Nanobody mutations at the interface with a DUF4326 protein

Target, a bacterial DUF4326 domain-containing protein: MPERIQQRRTAGWRKPENTVSVARPGPWGNPWRVGQSALIEWPYAAPTGTPVQVREVPVTAVLAVELYRIAIGPAADEVRAELAGKNLMCFCPLDQPCHADVLLEIANG

Starting nanobody (VHH), 115 residues: QLQLVESGGGLVQAGGSMRLSCAASRNIDSYEMGWHRQAPGKQRELVAKIIFTRTDYADSVKGRFTISRDNTKNTVYLQMNSLKVEDTAVYYCAARDMPTIEDYWGQGTQVTVSS

Predicted complex (target, then binder):
């Protein structure tokens, strides 16, 4: 079963077979970084002409993944086509939220 | 602070092909990238956009134009095939940074399609 793998920088670590990096840099990286601020249009993705509020919020791991889930949703077909059946790796510790989990869900669900 | 420079425009006969390039001054992973165009006397219109690997196209160019990007080169491309005189316009590269909601535009490159 495809799984999330922690990408390492330690000497001797090698990428497992059938594994794709979804870390930055790359086409699947998460635009939102923990420890930075983000502007959020609220209500999110409102139709043109709808008044929106812009709020600056600190990015937590949970928020980064939630924002990623919203942003990647329209690309679900592309995610399945390119990532189905592959392990996904990123530098995030396995006990922390990561956008790789979102991609695994979409690609294999 | 993101700079975008278009190239590849010029004169082409109808039915011909042309590829536009947009070089970005820094990594583009966090950006939605796109091409817009403006013909004389008309409003600027979206031609194509790419976010992650998803692409979307204006109806007038579907099947003829292809947007792509190479994040290792910080470059976005627009392959234009089966060109029509109606495709004559200045073509602009655009980027939107998703976390900051900032838009960046290139200065444009002229595409002229002659019959």
């Amino acid at each position: 079963m495809p799984e999330r793998i922690q990408q390492r920088r330690t000497a001797g670590w090698r990428k497992p077979e059938n594994t794709v990096s979804v870390a930055r840099p790359g086409p699947w990286g998460n635009p939102w970084r923990v420890g930075q601020s983000a502007l959020i249009e609220w209500p999110y993705a409102a139709p043109t002409g709808t008044p929106v509020q812009v709020r600056e919020v600190p990015v937590t791991a949970v928020l980064a993944v939630e924002l990623y889930r919203i942003a990647i949703g329209p690309a679900a077909d592309e995610v399945r086509a390119e990532l189905a059946g592959k392990n996904l790796m990123c530098f995030c510790p396995l006990d922390q939220p990561c956008h790789a989990d979102v991609l695994l869900e979409i690609a294999n669900g | 602070q993101l700079q975008l420079v278009e190239s590849g425009g010029g004169l082409v006969q109808a039915g011909g092909s042309m590829r536009l390039s947009c070089a970005a001054s820094r990594n583009i992973d966090s950006y939605e990238m796109g091409w817009h165009r403006q013909a004389p006397g008309k409003q600027r219109e979206l031609v194509a956009k790419i976010i992650f690997t998803r692409t979307d196209y204006a109806d007038s160019v579907k099947g003829r134009f292809t947007i792509s990007r190479d994040n290792t080169k910080n470059t976005v491309y627009l392959q234009m095939n089966s060109l029509k005189v109606e495709d004559t316009a200045v073509y602009y590269c655009a980027a939107r940074d998703m976390p900051t909601i900032e838009d960046y535009w290139g200065q444009g490159t002229q595409v002229t399609v002659s019959s």

The site combined loops, helices and strands. In the starting binder, D29 and S30 of CDR1 met target loop residues P25, G26 and P31. In CDR2, F52 lay against target P31, Y68, A71 and I72, while T53 and R54 reached the target's helical glutamates E82 and E78, respectively. In CDR3, M98, P99 and I101 covered target P31, W32 and the strand residue L39.

Every structure described here, like every gain or loss, is a computational estimate and was not measured. Each step was compared with the reference, meaning the best design up to that point. Mutations always refer to the binder, and numbering is sequential along each chain rather than by an antibody scheme.

Step 1, M98L/P99I, was predicted to bind worse than the starting design. Both original CDR3 residues had rested on target P31 and W32, and P99 had shared a backbone hydrogen bond with target L39. The variant could not be placed reliably. Since both replacements were hydrophobic, side-chain shape or loop geometry may have mattered.

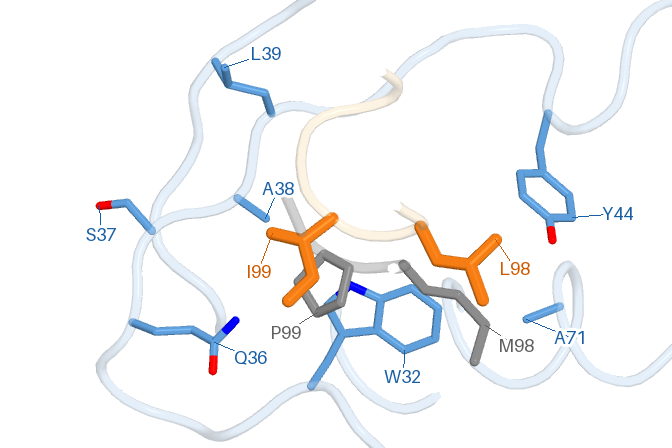
M98L/P99I near target W32, A38 and L39, with old side chains in gray, new ones in orange and target residues in blue. Throughout, dashed lines are the polar contacts of just the one model drawn; the description keeps to bonds found in a majority of the models.

Step 2, S30Y/F52Y, underperformed in silico. Binder S30 had touched target P31, and F52 had occupied the neighbouring hydrophobic patch. No dependable model of the new complex emerged. Extra bulk at 30 or a hydroxyl at 52 could each have been responsible.

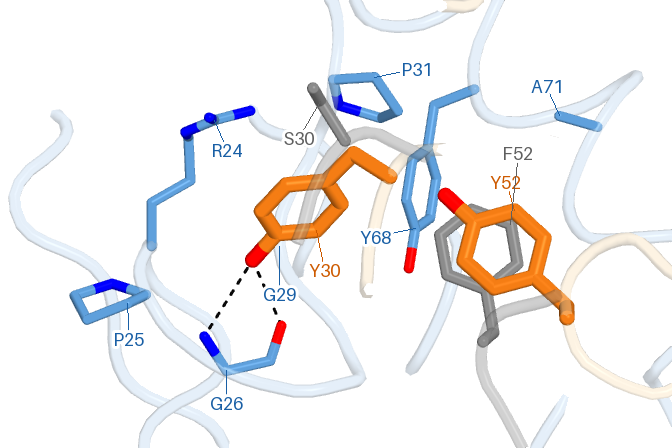
S30Y/F52Y with target R24, P25, P31, Y68 and A71.

Step 3, T53K, was expected to enhance affinity greatly. The CDR2 threonine had contacted target W28 and hydrogen-bonded to E82. Lysine lay along target P27, W28 and E78 and formed a salt bridge with E82. Its long hydrocarbon stem and charged tip probably suited a spot where rings bordered acidic side chains. This variant became the reference.

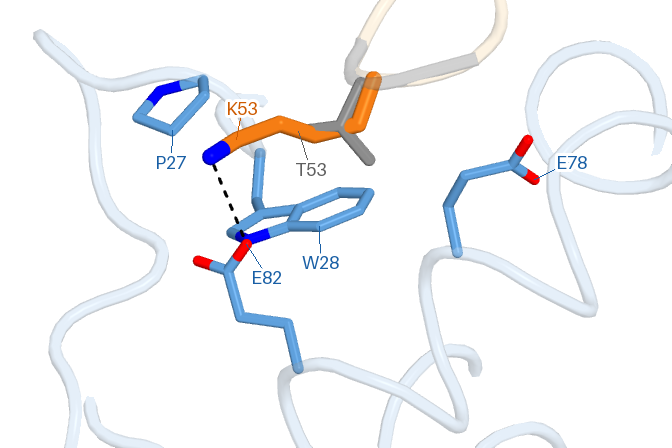
T53K among target P27, W28, E78 and E82.

In step 4, S30Y/K53V, predicted affinity was much lower, and the binding mode was uncertain. Valine could not preserve the salt bridge to target E82, and tyrosine replaced a small serine that, in this reference, touched target P31 and hydrogen-bonded to R24. The two effects could not be separated.

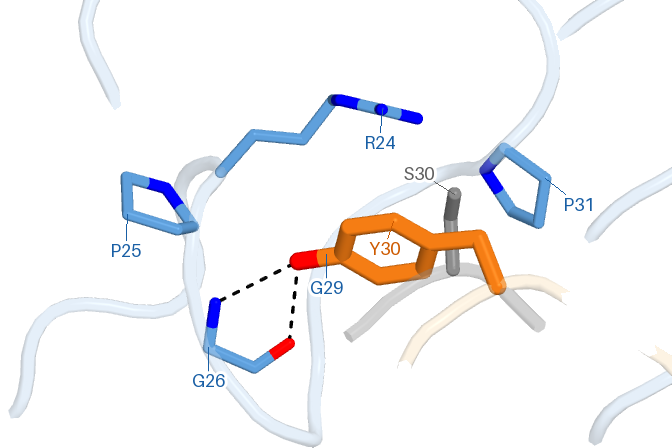
S30Y beside target R24, P25 and P31.

Step 5, F52Y/R54T, was predicted to be deleterious. Tyrosine kept target A71 and I72 and hydrogen-bonded to the G29 backbone, but gave up the phenylalanine's contacts with target W28, P31 and Y68. Threonine lost the arginine's contact with target E78 and bonded to the backbone of A75 instead of P74. Binder K53 also came away from target P27 and W28. The new hydrogen bonds apparently did not repay the lost packing.

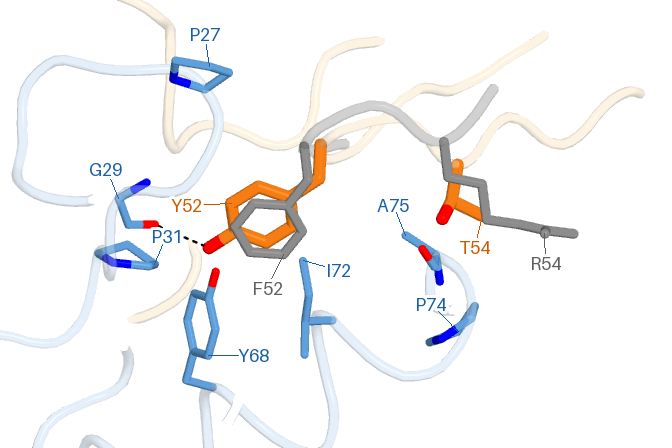
F52Y/R54T with target G29, P31, Y68, I72, P74 and A75.

Step 6, R54V/P99I, was predicted to bind far worse. Arginine had lain against target P74, A75 and E78, and proline against target P31 and W32. The variant's placement was too uncertain to interpret, though a shorter reach at 54 and the loss of proline's rigidity were both plausible costs.

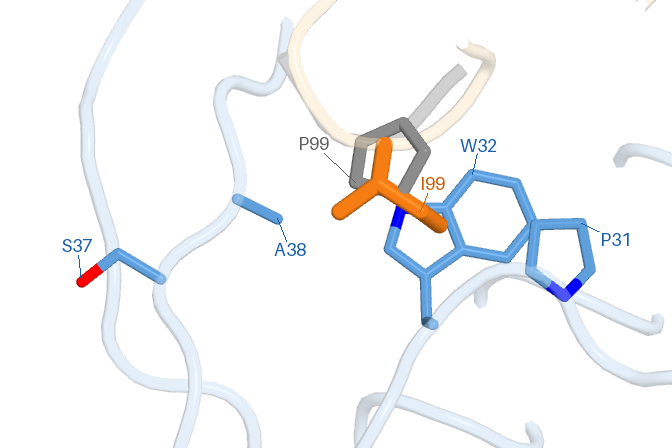
P99I, laid onto the earlier design's pose, near target P31, W32, S37 and A38.

Step 7, N27E/R54K, outperformed the reference in silico. In CDR1, asparagine had only grazed target P25, whereas glutamate formed a salt bridge with target R33. Lysine at 54 stayed against target P74, A75 and E78 but lacked the arginine's hydrogen bond to the P74 backbone. The new charge pair may have helped, although neither mutation was tried alone. Both joined T53K in the reference.

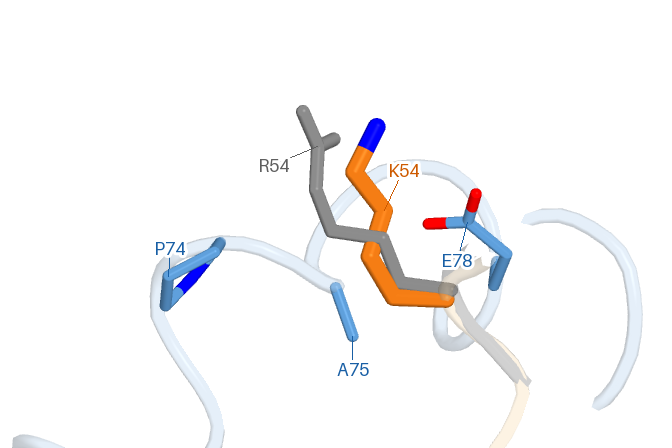
R54K beside target P74, A75 and E78.

Step 8, F52Y/P99L, was expected to reduce affinity sharply and gave no trustworthy bound structure. It altered two residues that had rested on target P31, adding a polar group at the hydrophobic patch and removing a backbone constraint from CDR3. Tyrosine at 52 had again appeared in a weaker variant, but always with another mutation.

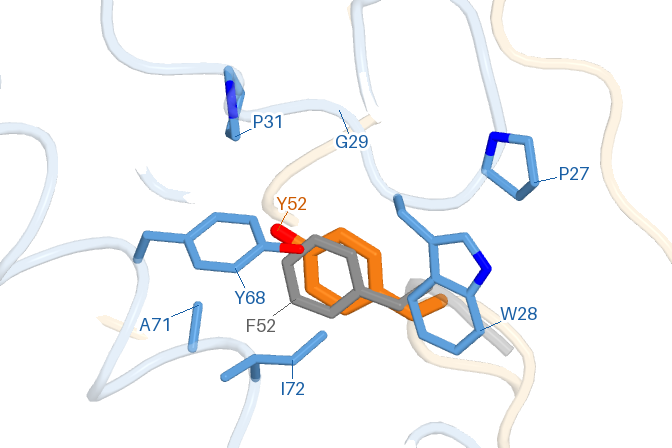
F52Y among target W28, P31, Y68, A71 and I72.

Step 9, F52V, was predicted to be strongly deleterious. Phenylalanine had spanned target loop residues W28 and P31 and helix residues Y68, A71 and I72. The valine's contacts could not be established, but this single mutation suggested that hydrophobicity was not enough and that the patch called for the ring's size and flat face.

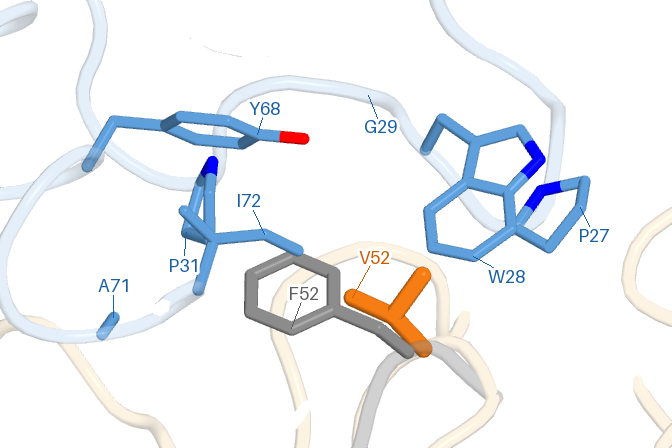
F52V, laid onto the earlier design's pose, with target W28, P31, Y68, A71 and I72.

With step 10, D29K/K53E, predicted affinity was far lower. Aspartate had sat against target R24 and P25 and bonded to the G26 backbone, while lysine had paired with target E82. The modelling did not settle on an arrangement, but in the old one both reversals would have brought like charges together.

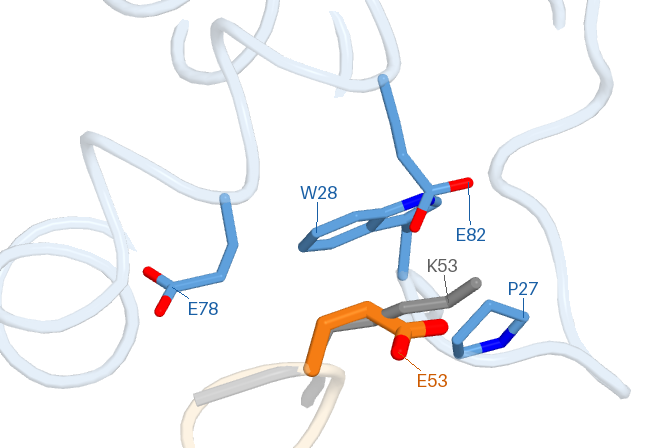
K53E, laid onto the earlier design's pose, near target W28, E78 and E82.

Step 11, S30F/F52V, underperformed by a wide margin in silico, with no reliable geometry. Both original residues had touched target P31. Valine at 52 had been very costly alone, and an aromatic ring at 30 evidently did not make up for it.

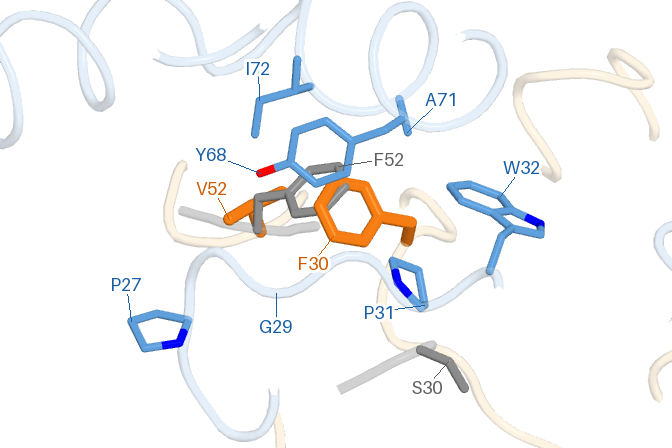
S30F/F52V with target P31, W32, Y68, A71 and I72.

Step 12, K53T/K54R, restored the starting CDR2 and was predicted to bind much worse. Arginine regained its hydrogen bond to the backbone of target P74. Threonine still touched target P27 and W28, but lost E78 and offered E82 a hydrogen bond in place of a salt bridge. Read alongside step 3, this pointed to position 53 as the likely cause.

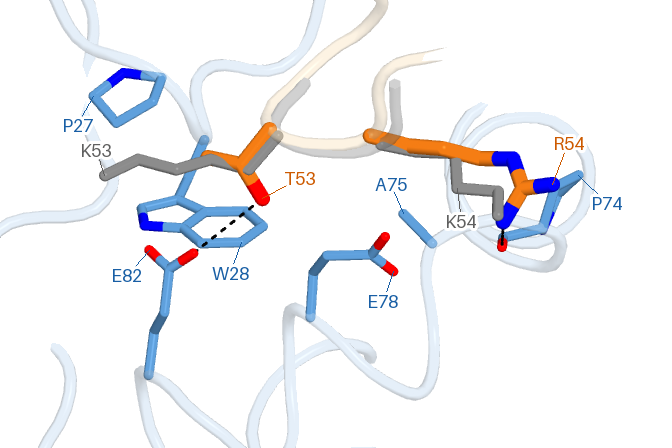
K53T/K54R with target P27, W28, P74, E78 and E82.

Step 13, S30W/K54N, was expected to reduce affinity substantially. The new contacts remained unresolved. Tryptophan may have crowded the target loop around P31, where serine had fitted, and asparagine removed a positive charge from beside target E78.

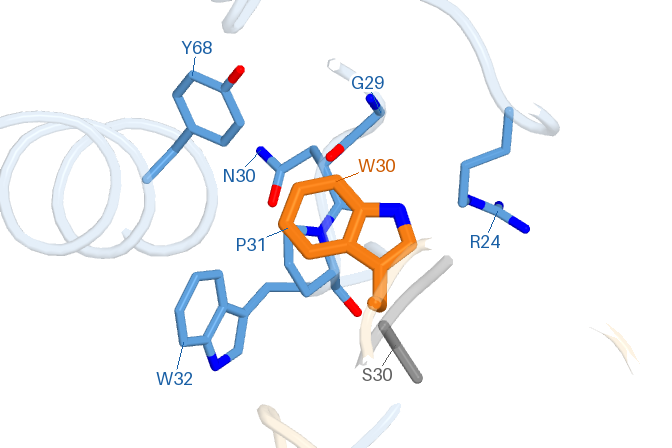
S30W, laid onto the earlier design's pose, near target R24, P31, W32 and Y68.

Step 14, K54R/I101R, was predicted to be beneficial. Arginine at 54 kept the lysine's contacts with target P74, A75 and E78 and recovered the hydrogen bond to the P74 backbone. In CDR3, arginine at 101 leaned on target L39 just as isoleucine had, so the contacts revealed no advantage there. The gain could not be assigned to either mutation, and both entered the reference.

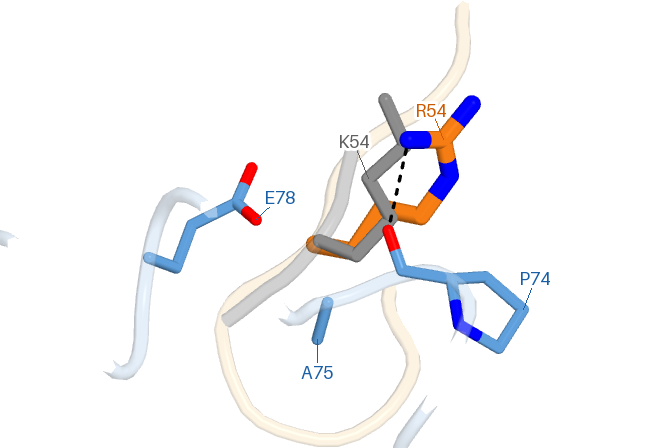
K54R beside target P74, A75 and E78.

After step 15, R54E, predicted affinity was much lower. Glutamate kept target A75 and bonded to the E78 backbone, but lost P74 and sat close to the negative side chains of D77 and E78. The binder shifted: its D29 moved from target R24 and P25 to P31, and its E27 lost a salt bridge that the reference made with target R24. Repulsion at one position seemed to have disturbed the wider interface.

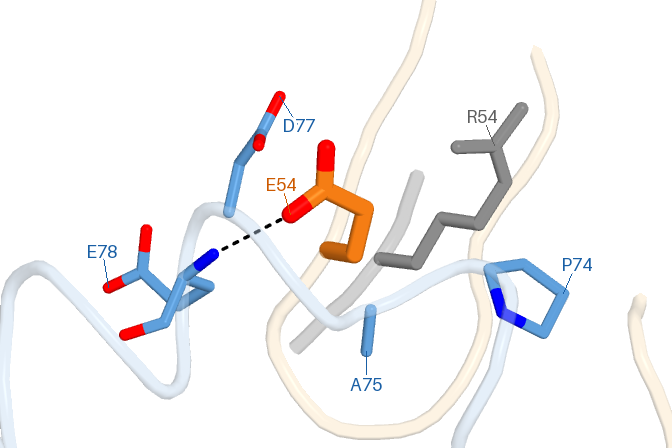
R54E with target P74, A75, D77 and E78.

Step 16, K53I/M98L, underperformed in silico. Isoleucine still contacted target W28, E78 and E82, but lost P27 and the salt bridge, and binder F52 parted from target W28. Leucine at 98 retained the methionine's contacts with target P31 and W32. The result fitted a preference for positive charge at 53, though a cost from leucine could not be excluded.

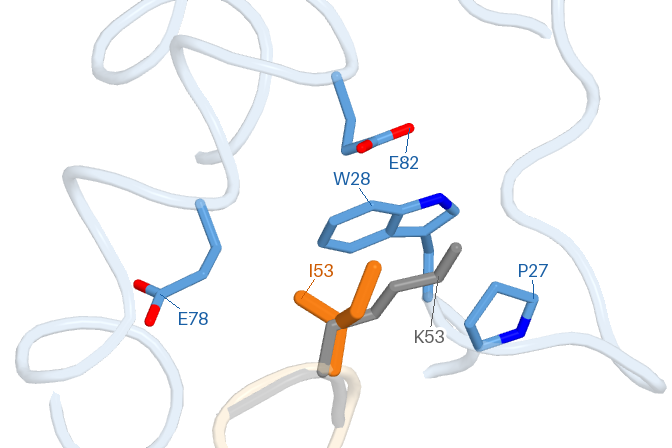
K53I among target P27, W28, E78 and E82.

Step 17, P99R, was predicted to be highly deleterious. Arginine remained on target P31 and W32 but lost the proline's contact with target A38 and its backbone hydrogen bond to L39. Elsewhere, binder K53 left target E78 and E82, and binder D29 lost its bond to target G26. Proline probably held CDR3 in a shape that met the target strand while keeping the other loops seated.

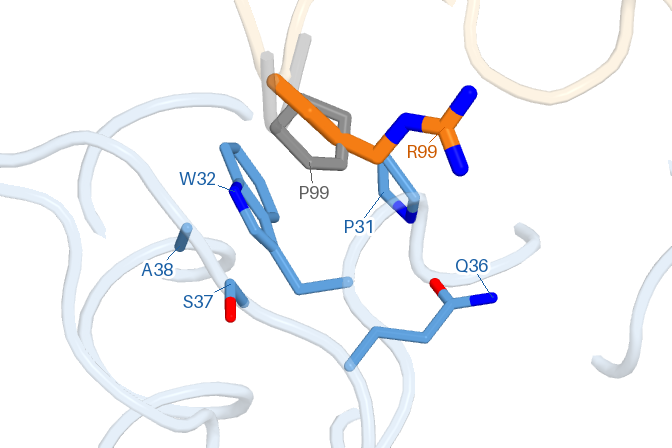
P99R near target P31, W32, S37 and A38.

Step 18, K53S/P99M, was predicted to bind far worse. Serine reached only target W28, with no salt bridge to E82. Methionine kept target W32 but lay against L67, I70 and A71, and the backbone bond to target L39 disappeared. Binder D29 gained a salt bridge with target R24 while losing P25 and G26. These new contacts appeared to be poor substitutes for the old ones.

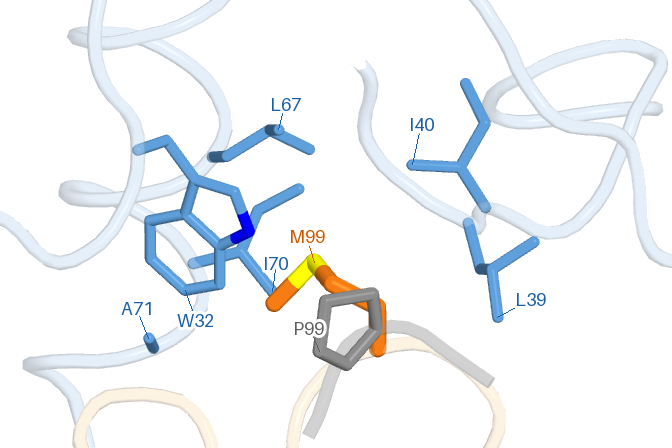
P99M, with the old binder laid onto the new pose, near target W32, L39, L67, I70 and A71.

Step 19, E27N/R101L, was expected to reduce affinity. Asparagine merely brushed target P25, whereas glutamate had formed salt bridges with target R24 and R33. Leucine kept target L39 and added target V54. The lost charge pairs may have outweighed the extra packing, but the two mutations were not separated.

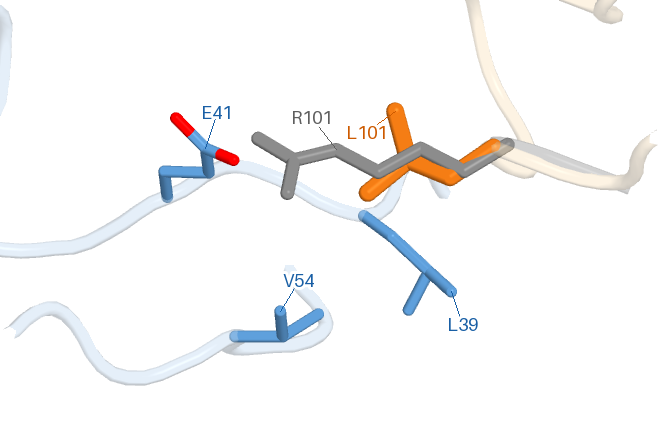
R101L with target L39, E41 and V54.

The best design overall was the reference from step 14, which carried N27E/T53K/I101R and was predicted to bind far better than the start. Its interface was modelled with confidence and included binder framework residues N71 and T72, against target G26 and P25, respectively.

Final nanobody: QLQLVESGGGLVQAGGSMRLSCAASREIDSYEMGWHRQAPGKQRELVAKIIFKRTDYADSVKGRFTISRDNTKNTVYLQMNSLKVEDTAVYYCAARDMPTREDYWGQGTQVTVSS

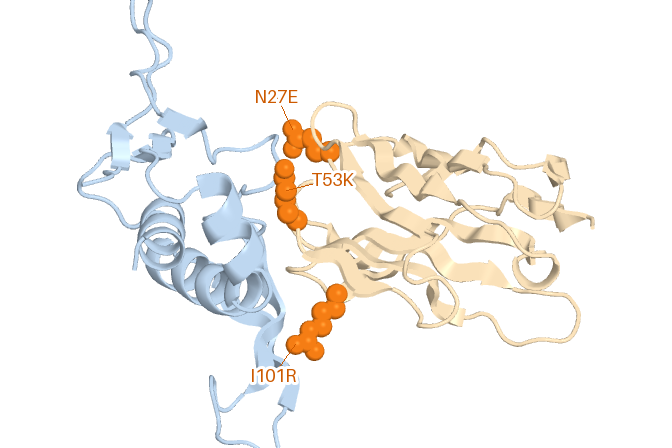
The final complex, with the target in pale blue, the binder in pale orange and the side chains of N27E/T53K/I101R as orange spheres.

The predictions favored a binder with a closely fitted hydrophobic centre and complementary charges on either side. Single mutations gave the clearest support to four binder positions: phenylalanine at 52 between the target's loop and helix, lysine at 53 reaching past target W28 to E82, arginine at 54 beside target P74 and E78 (where lysine also appeared workable), and proline at 99 with its backbone bond to target L39. Paired mutations gave weaker support to acidic residues at 27 and 29 facing the target's arginine-bearing loop, a small residue at 30 and methionine at 98. Arginine occupied 101 in the best design, although every side chain tried there reached target L39.

The predictions argued against shrinking F52, removing the positive charge at 53, placing an acid at 54 or replacing P99. Less certainly, they also disfavored tyrosine at 52, lysine at 29 and bulky aromatics at 30.